# Mutating a minibinder against an HtrA protease/chaperone

The target was an HtrA protease/chaperone protein from Rubrobacteraceae, possibly a single domain of it.

Target sequence: MPSEVAWRVAGALEERGSVKRGYLGILSQPVHLPSAQSAGLGEGRGGLLVVGVEDGSPAGKGGMLLGDILVSLDATPVADTDELQALLTGGRVGREVPVDVVRGGELQTLRVTIGERG

Starting binder sequence: PYIFIDDKNGLVYAQDKDGNQYTVVVTPQNSLNVVGPEGLLQIIRPKVKFDKDMKMSARIDKDGTLRVEIRAKSGTVTVEVDKDDEVEWEFKPN

A model of the two together, with the target as the first chain:
Amino acid sequence: MPSEVAWRVAGALEERGSVKRGYLGILSQPVHLPSAQSAGLGEGRGGLLVVGVEDGSPAGKGGMLLGDILVSLDATPVADTDELQALLTGGRVGREVPVDVVRGGELQTLRVTIGERG
Amino acid sequence: PYIFIDDKNGLVYAQDKDGNQYTVVVTPQNSLNVVGPEGLLQIIRPKVKFDKDMKMSARIDKDGTLRVEIRAKSGTVTVEVDKDDEVEWEFKPN
């Protein structure tokens, strides 16, 4: 696994025991979307390229797929893994939220129920 | 240079000697997302079905060109990304 690539599972296991953590179940890589590939979101938009989806995860059940570029969770833009982790911390556990992805160059909105690391 | 290949998930990651990072993902929609240092470079739709038996290989040539081959039942898709991040691809049927 390259040390320079920040592939990260949302909802890190070691933090579960002391604070409720939202869980999505993807591995992702930050990516920049130039305007030709941005599905109308504009040049300079960042997102998270999905490079893994855990079997049975909230992401998988919500319809997230390998190659999706996550651009928004619960109407909040997401451009890196720290932003995603921050959005998953706290009061979204058990909530169905909109998740915007770019798939095949087109924006799609999925409905994902945020899980708890269990 | 470093190359990582995960045939099961349809993923190639490459880093050249200058630290430029590239990712190629084979999606469940049978497309290829080609990502380079400036972000998403191209989405390729080769009209080829990829399955779990596909095999990927990759190399970086001396001129810095990344070459990725994806071997499927019906033939081979080749993707080349040069140092200017220009993408060329072809499908060669069996």
């Amino acid at each position: 696994m390259p040390s320079e690539v920040a592939w990260r599972v949302a909802g890190a296991l070691e933090e579960r025991g002391s604070v409720k953590r939202g869980y999505l179940g993807i591995l992702s890589q930050p990516v920049h979307l130039p305007s030709a590939q941005s599905a109308g979101l504009g040049e300079g938009r960042g997102g998270l390229l999905v490079v893994g989806v855990e079997d049975g995860s909230p992401a998988g059940k919500g319809g997230m797929l390998l190659g999706d570029i996550l651009v928004s969770l619960d109407a909040t833009p997401v451009a890196d893994t720290d932003e995603l982790q921050a959005l998953l911390t706290g009061g979204r556990v058990g909530r169905e939220v909109p998740v915007d992805v770019v798939r095949g160059g087109e924006l799609q909105t999925l409905r994902v129920t945020i899980g708890e690391r269990g | 240079p470093y190359i990582f290949i995960d045939d099961k998930n349809g993923l190639v990651y490459a880093q050249d000697k200058d630290g430029n990072q590239y990712t190629v993902v084979v999606t469940p929609q049978n497309s290829l997302n080609v990502v380079g240092p400036e972000g998403l470079l191209q989405i390729i739709r080769p009209k080829v079905k990829f399955d779990k038996d596909m095999k990927m290989s990759a190399r970086i040539d001396k001129d810095g060109t990344l070459r990725v081959e994806i071997r499927a039942k019906s033939g081979t898709v080749t993707v080349e990304v040069d140092k200017d991040d220009e993408v060329e691809w072809e499908f060669k049927p069996n």

All structures and outcomes were computed rather than measured, with each effect judged by comparing predicted interfaces.

## F4M and Q29N

The first candidate, F4M with Q29N, was predicted to bind far worse than the starting binder. Binder Phe4 had only grazed target Pro2, while binder Gln29 had rested against target Arg103. The shorter asparagine may have fallen short of that arginine, but the model could no longer place the binder reliably.

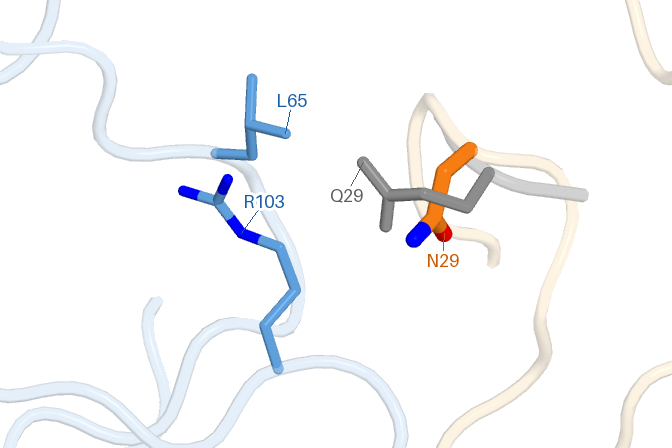
Q29N near target Leu65 and Arg103, with the old side chain gray, the new one orange and target residues blue. Dashes in these pictures mark polar contacts in a single prediction; the text counts only contacts that most of the models share.

## V35L and G39S

The calculation strongly disfavored V35L with G39S. Binder Val35 had sat against target Val31, and binder Gly39 had brushed target Val31 and His32. Both mutations added bulk to binder strands, but with no dependable complex to inspect, crowding remained a guess.

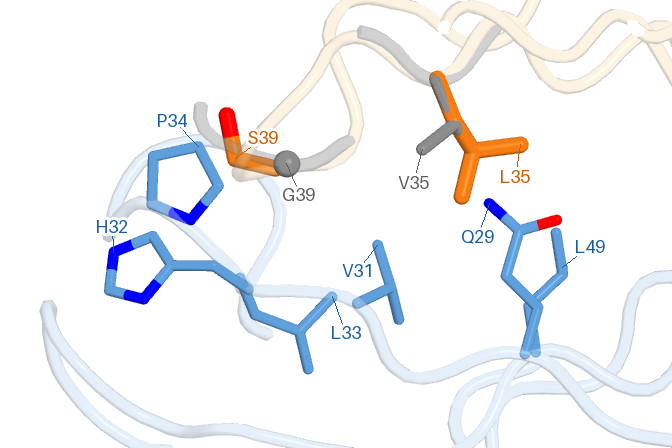
V35L and G39S laid onto the earlier pose, near target Val31, His32 and Leu49.

## I43F and R45I

With I43F and R45I, the modelled interaction got much weaker. Binder Ile43 had leaned on target Gly104, whose backbone was hydrogen-bonded to binder Arg45. An isoleucine side chain cannot make that bond, a possible reason why no clear binding mode emerged.

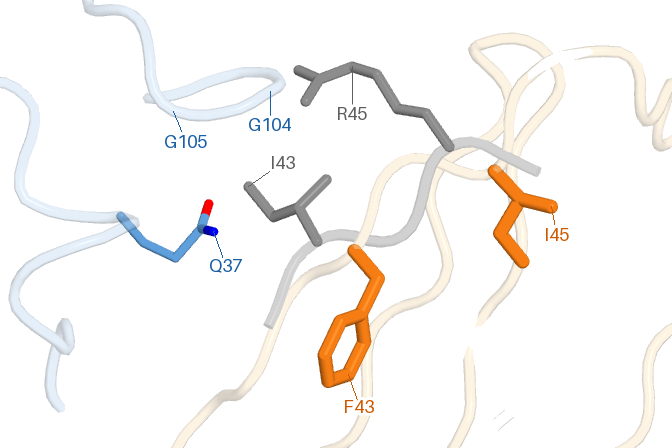
I43F and R45I beside target Gln37, Gly104 and Gly105.

## Q15M and I43V

Q15M plus I43V was predicted to be highly deleterious. Binder Gln15 had scarcely reached target Glu4, and valine shortened the side chain that met target Gly104. The binder's placement became uncertain, and these modest contacts did not explain so large a loss.

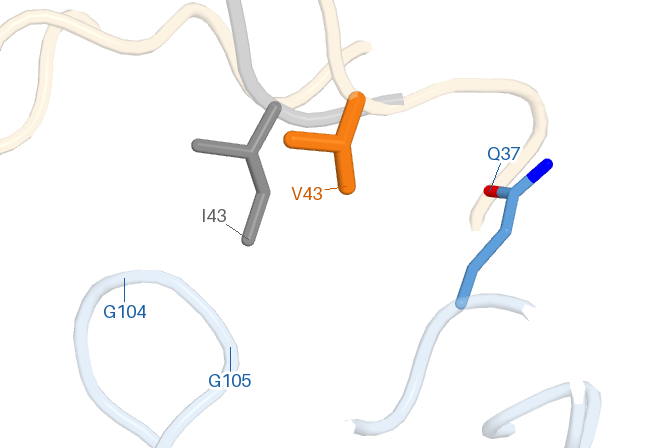
I43V near target Gln37, Gly104 and Gly105.

## Y13K, Q29E and V35W

Combining Y13K, Q29E and V35W made binding far less likely, by the model. Binder Tyr13 had lain against target Val5 and Trp7, nonpolar partners for which lysine seemed a poor match. Glutamate could in principle have paired with target Arg103, while tryptophan needed much more room by target Val31. No trustworthy structure distinguished these effects.

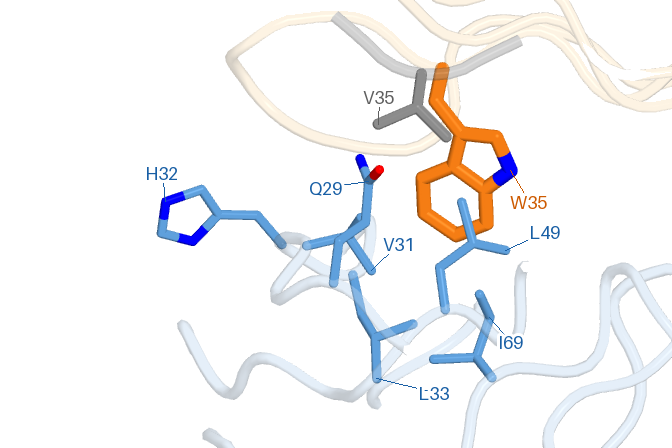
V35W among target Gln29, Val31, His32 and Leu49.

## Y13F, T23L and E38Q

The candidate carrying Y13F, T23L and E38Q was predicted to bind much worse. Binder Thr23 had touched target Leu49 and hydrogen-bonded to target Gln29, which leucine's side chain could not do. The other mutations were conservative, at binder positions near target Trp7 and His32. With the complex unresolved, the missing hydroxyl at position 23 was only a suspect.

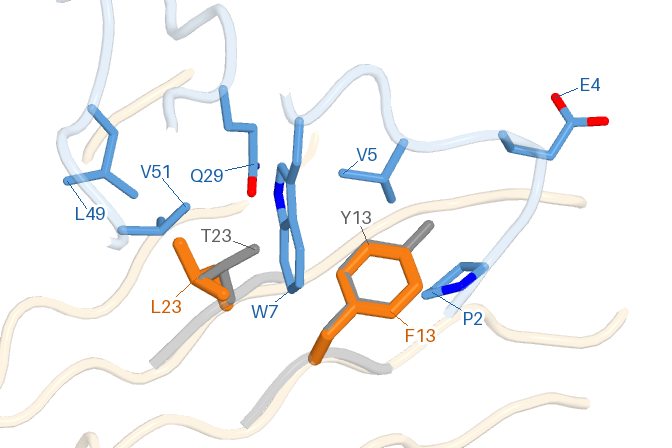
T23L and Y13F laid onto the earlier pose, near target Val5, Trp7, Gln29 and Leu49.

## V25E, Q29D and L40K

V25E, Q29D and L40K together greatly weakened the modelled interaction and left the binder without a settled position. Binder Val25 had contacted target Leu66, while binder Leu40 had met target Leu33 and Gln37 and paired with the His32 backbone. Charging these nonpolar sites probably cost more than an aspartate near target Arg103 could repay.

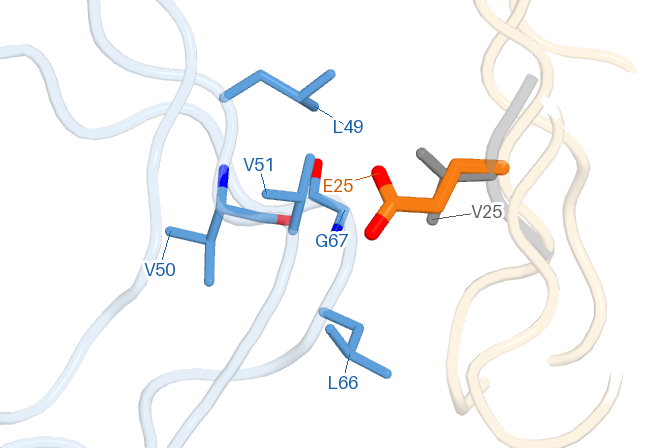
V25E laid onto the earlier pose, near target Leu49, Leu66 and Gly67.

## S31I and G39H

S31I with G39H was predicted to bind far better, and this candidate became the parent sequence. Binder Ser31 had lacked a steady partner, whereas isoleucine just reached target Gly104. Binder His39 lay against target His32, which glycine had only skimmed.

Nearby, binder Glu38 gained hydrogen bonds to target His32, including one between backbones, and binder Val35 shifted from target Val31 to Leu49. Closer pairing along the target strand plausibly helped, although neither mutation was tested alone.

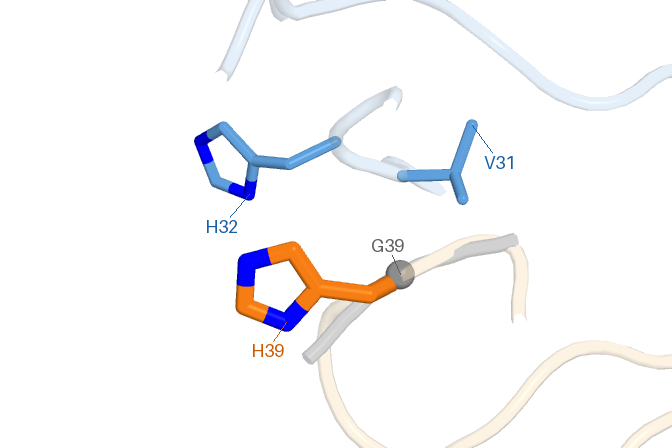
G39H beside target Val31 and His32.

## V25F, E38R and R45L

Against this new parent sequence, V25F, E38R and R45L were strongly disfavored by the calculation. Phenylalanine enlarged a binder residue at the edge of target Leu49, Leu66 and Gly67. Arginine reversed the charge of a residue bonded to target His32, and leucine gave up the side-chain bond to target Gly104. No credible arrangement remained to show which mattered.

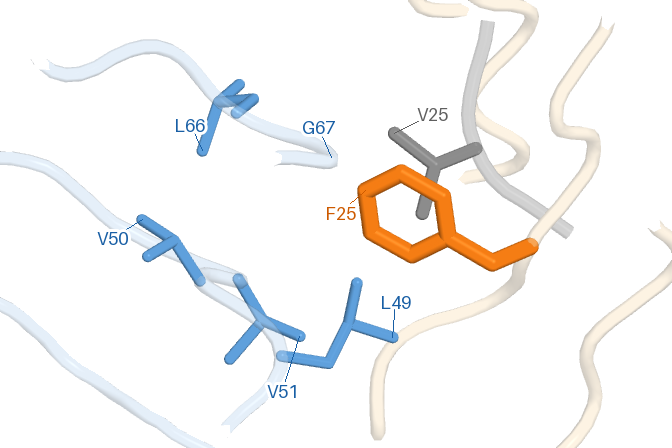
V25F near target Leu49, Leu66 and Gly67.

## N33H and E38S

N33H with E38S was predicted to be beneficial, and both mutations were carried forward. Binder His33 kept asparagine's hydrogen bond to the target Gly67 backbone and added packing against target Leu49, Gly67 and Ile69. A ring that could both bond and cover nonpolar surface seemed well suited here.

Binder Ser38 lost glutamate's bonds to target His32, and binder Leu40 lost its backbone pairing there, though binder His39 and Leu41 were paired with that residue. Binder Val35 returned to target Val31.

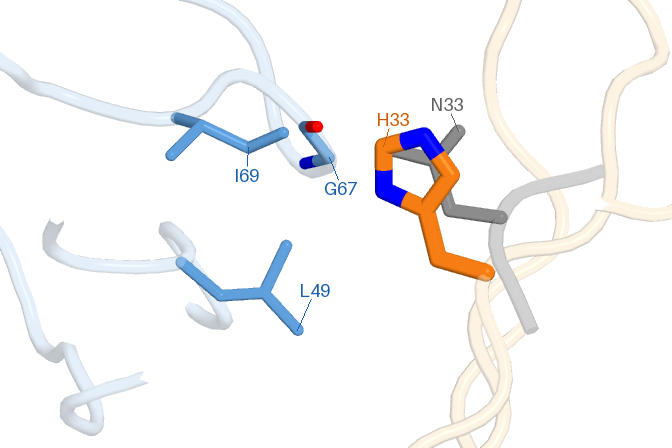
N33H with target Leu49, Gly67 and Ile69.

## L40V and L41F

The modelled interaction became much weaker with L40V and L41F. Binder Leu41 had nestled against target Val31, Pro34 and Ile69. Phenylalanine kept the backbone pairing but traded Pro34 for target Leu33 and Gln37, while binder Val40 took up contact with Pro34. Binder Thr27, Ile31 and His33 lost contacts, suggesting that the larger ring may have nudged the binder out of place.

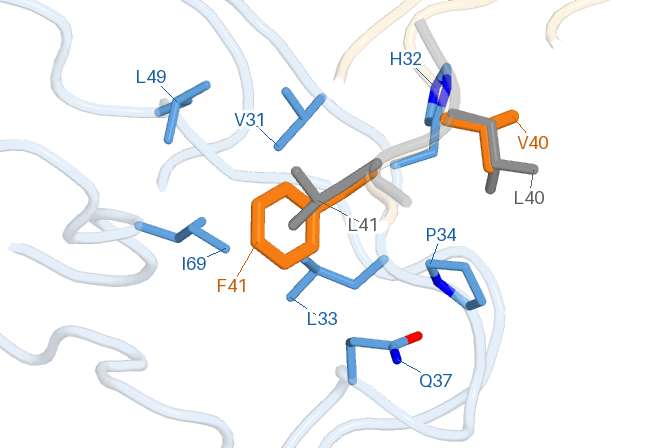
L41F and L40V near target Val31, Leu33, Pro34, Gln37 and Ile69.

## L41S and R45Y

L41S with R45Y was less likely to bind, by the model. Binder Ser41 retained target Val31 and the His32 pairing, and its backbone bonded to target Gln37, but it no longer reached Pro34 or Ile69. Binder Tyr45, like arginine in this parent sequence, only brushed target Gly104. The new polar contact apparently could not replace the lost packing.

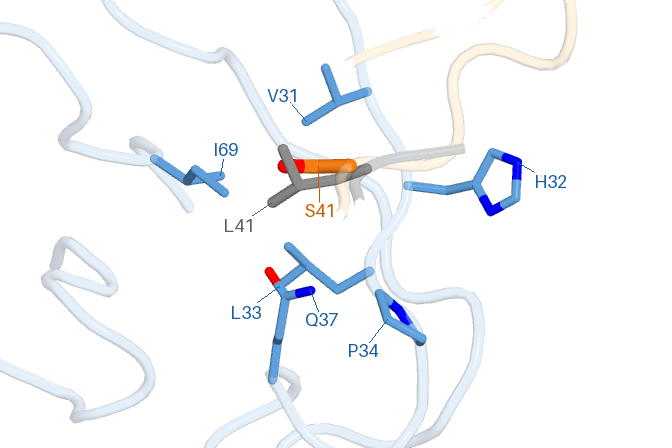
L41S among target Val31, His32, Pro34, Gln37 and Ile69.

## N9A and L41K

The pair N9A and L41K was predicted to bind far worse. Alanine trimmed a binder residue that had touched target Leu66, and lysine brought charge to the nonpolar patch of target Val31, Pro34 and Ile69. Burying that charge would be costly, though the predicted complex was too uncertain to confirm this.

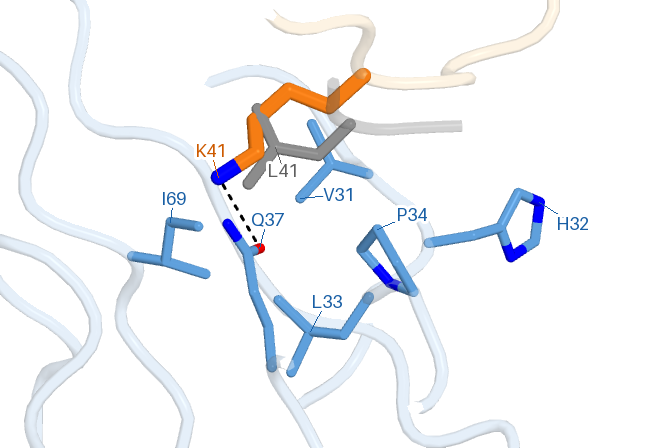
L41K near target Val31, Pro34 and Ile69.

## L11E, Q29M and S38Y

The calculation weighed heavily against L11E, Q29M and S38Y, finding no convincing fit. Binder Leu11 had covered target Val51, an unpromising neighbor for glutamate. Methionine removed the binder's amide beside target Arg103, and tyrosine added bulk near target His32. Any of these could have contributed.

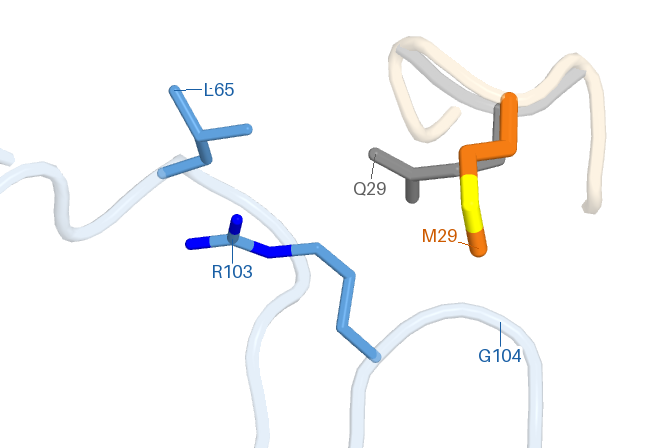
Q29M laid onto the earlier pose, near target Leu65, Arg103 and Gly104.

## I43L and R45N

I43L with R45N was predicted to be markedly deleterious. Binder Leu43 contacted target Gln37 as isoleucine had, but binder Asn45 lost arginine's light touch on target Gly104 and Gly105. Binder Leu11, Gln29 and Ile31 also came away from target Val51, Arg103 and Gly104, respectively. That wider loosening seemed a better explanation than the local changes.

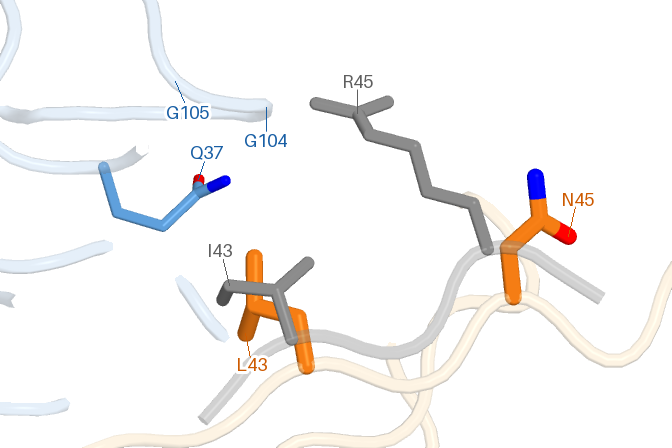
I43L and R45N beside target Gln37, Gly104 and Gly105.

## Q29E, L41Q and R45N

Binding became far less likely, by the model, with Q29E, L41Q and R45N, and the binder's position was poorly defined. Glutamine put a polar amide where binder Leu41 had met target Val31, Pro34 and Ile69. Any attraction between binder Glu29 and target Arg103 seemingly could not offset that and the shorter side chain at position 45.

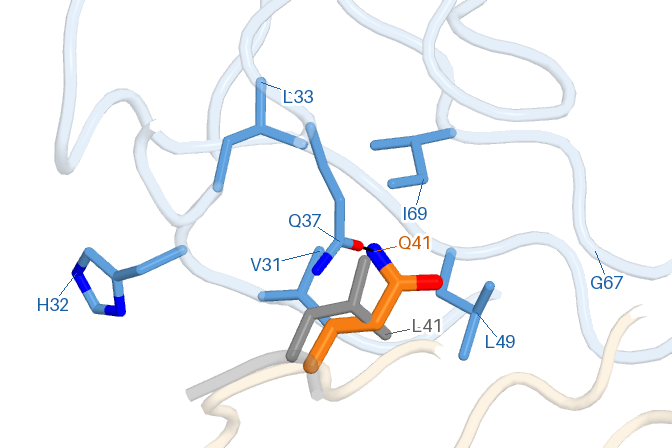
L41Q near target Val31, His32 and Ile69.

## V35H and H39Y

V35H with H39Y was predicted to bind much worse. Binder Val35 had contacted target Val31, and binder His39 had paired with the target His32 backbone. Tyrosine could in principle have kept that pairing, while histidine placed a polar ring at a nonpolar contact. Without a reliable structure, the cause stayed open.

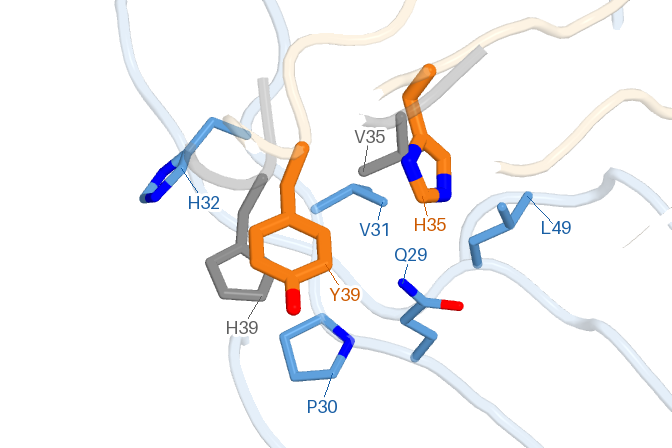
H39Y and V35H near target Pro30, Val31 and His32.

## I31M, L40Q and I43F

The modelled interaction got stronger with I31M, L40Q and I43F, and all three entered the parent sequence. Binder Met31 preserved the contact with target Gly104. Binder Gln40 hydrogen-bonded to the backbone of target His32 and Leu33, where leucine had made only glancing contact. Binder Phe43 extended beyond target Gln37 to Pro34, Ile69 and Gly105.

These gains plausibly outweighed contacts lost by binder Thr27 and His33. I43F had been disfavored earlier alongside R45I, so its effect may have depended on the surrounding sequence.

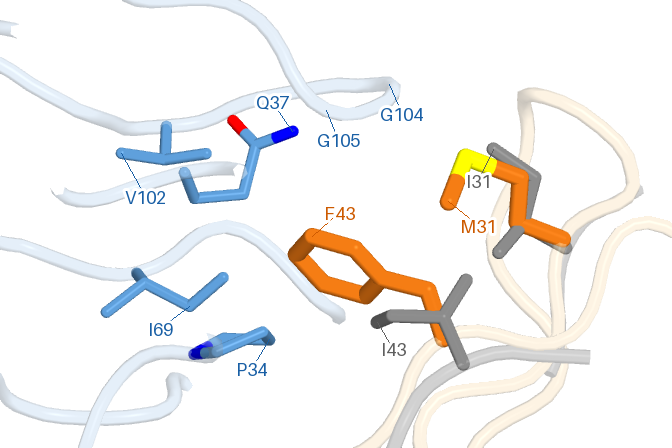
I43F and I31M near target Pro34, Gln37, Ile69, Gly104 and Gly105.

## H33Y and L41Y

H33Y with L41Y was strongly disfavored by the calculation. Binder Tyr33 bonded to the backbone of target Gly104 instead of Gly67 and lost Ile69. Binder Tyr41 touched more of the target and bonded to its Gln37, but gave up backbone pairing with His32. Binder Gln40 also lost its bond to His32. The larger rings apparently gained contacts at the expense of strand alignment.

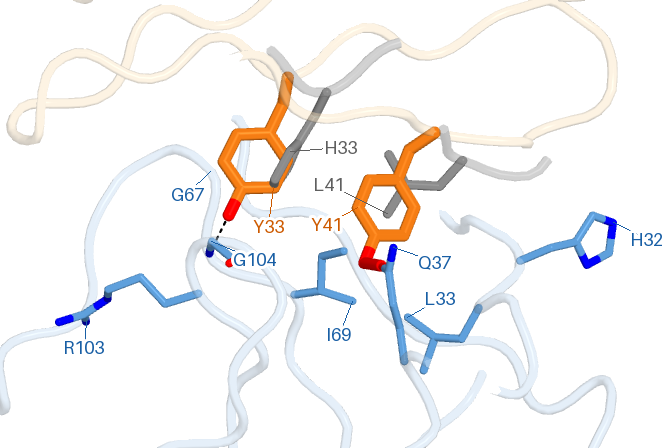
L41Y and H33Y near target His32, Gln37, Gly67, Ile69 and Gly104.

## What the target wanted from a binder

The best design carried S31M, N33H, E38S, G39H, L40Q and I43F. It had a confidently modelled interface and was predicted to bind far better than the starting binder.

Final binder sequence: PYIFIDDKNGLVYAQDKDGNQYTVVVTPQNMLHVVGPSHQLQFIRPKVKFDKDMKMSARIDKDGTLRVEIRAKSGTVTVEVDKDDEVEWEFKPN

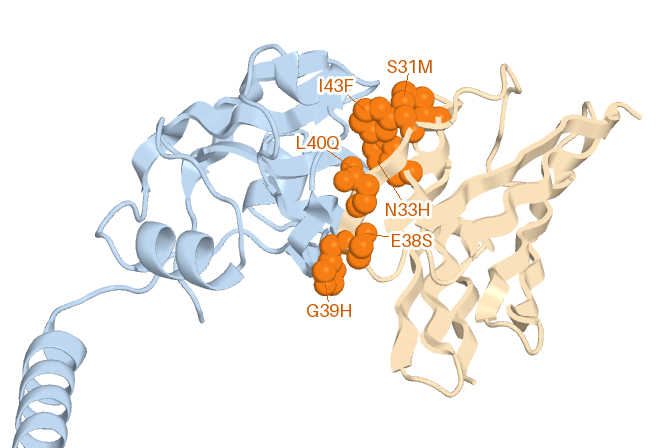
The whole final complex, with the target pale blue, the binder pale orange and side chains that differ from the start as orange spheres.

The predictions favored a binder strand paired with target His32 through the backbones of binder His39 and Leu41, with Gln40 adding hydrogen bonds. Beside it they favored nonpolar side chains: leucine at binder position 41 against target Val31, Pro34 and Ile69, phenylalanine at 43 reaching toward target Gly105, and a compact valine at 35. Histidine at binder position 33 combined packing with a bond to target Gly67.

Around this core, binder Thr23 bonded to target Gln29, and binder Gln29 and Met31 met the target's Arg103–Gly104 loop. Binder Asn9, Leu11 and Pro28 covered target Leu66, Val51 and Leu65, respectively.

The predictions disfavored candidates that put charge on nonpolar contacts, enlarged binder Val35, replaced binder Gln29 or Arg45, or made binder Leu41 polar or aromatic. Because mutations always came in groups, these preferences remained inferences, but extra contacts were generally not worth displacing the strand along target His32.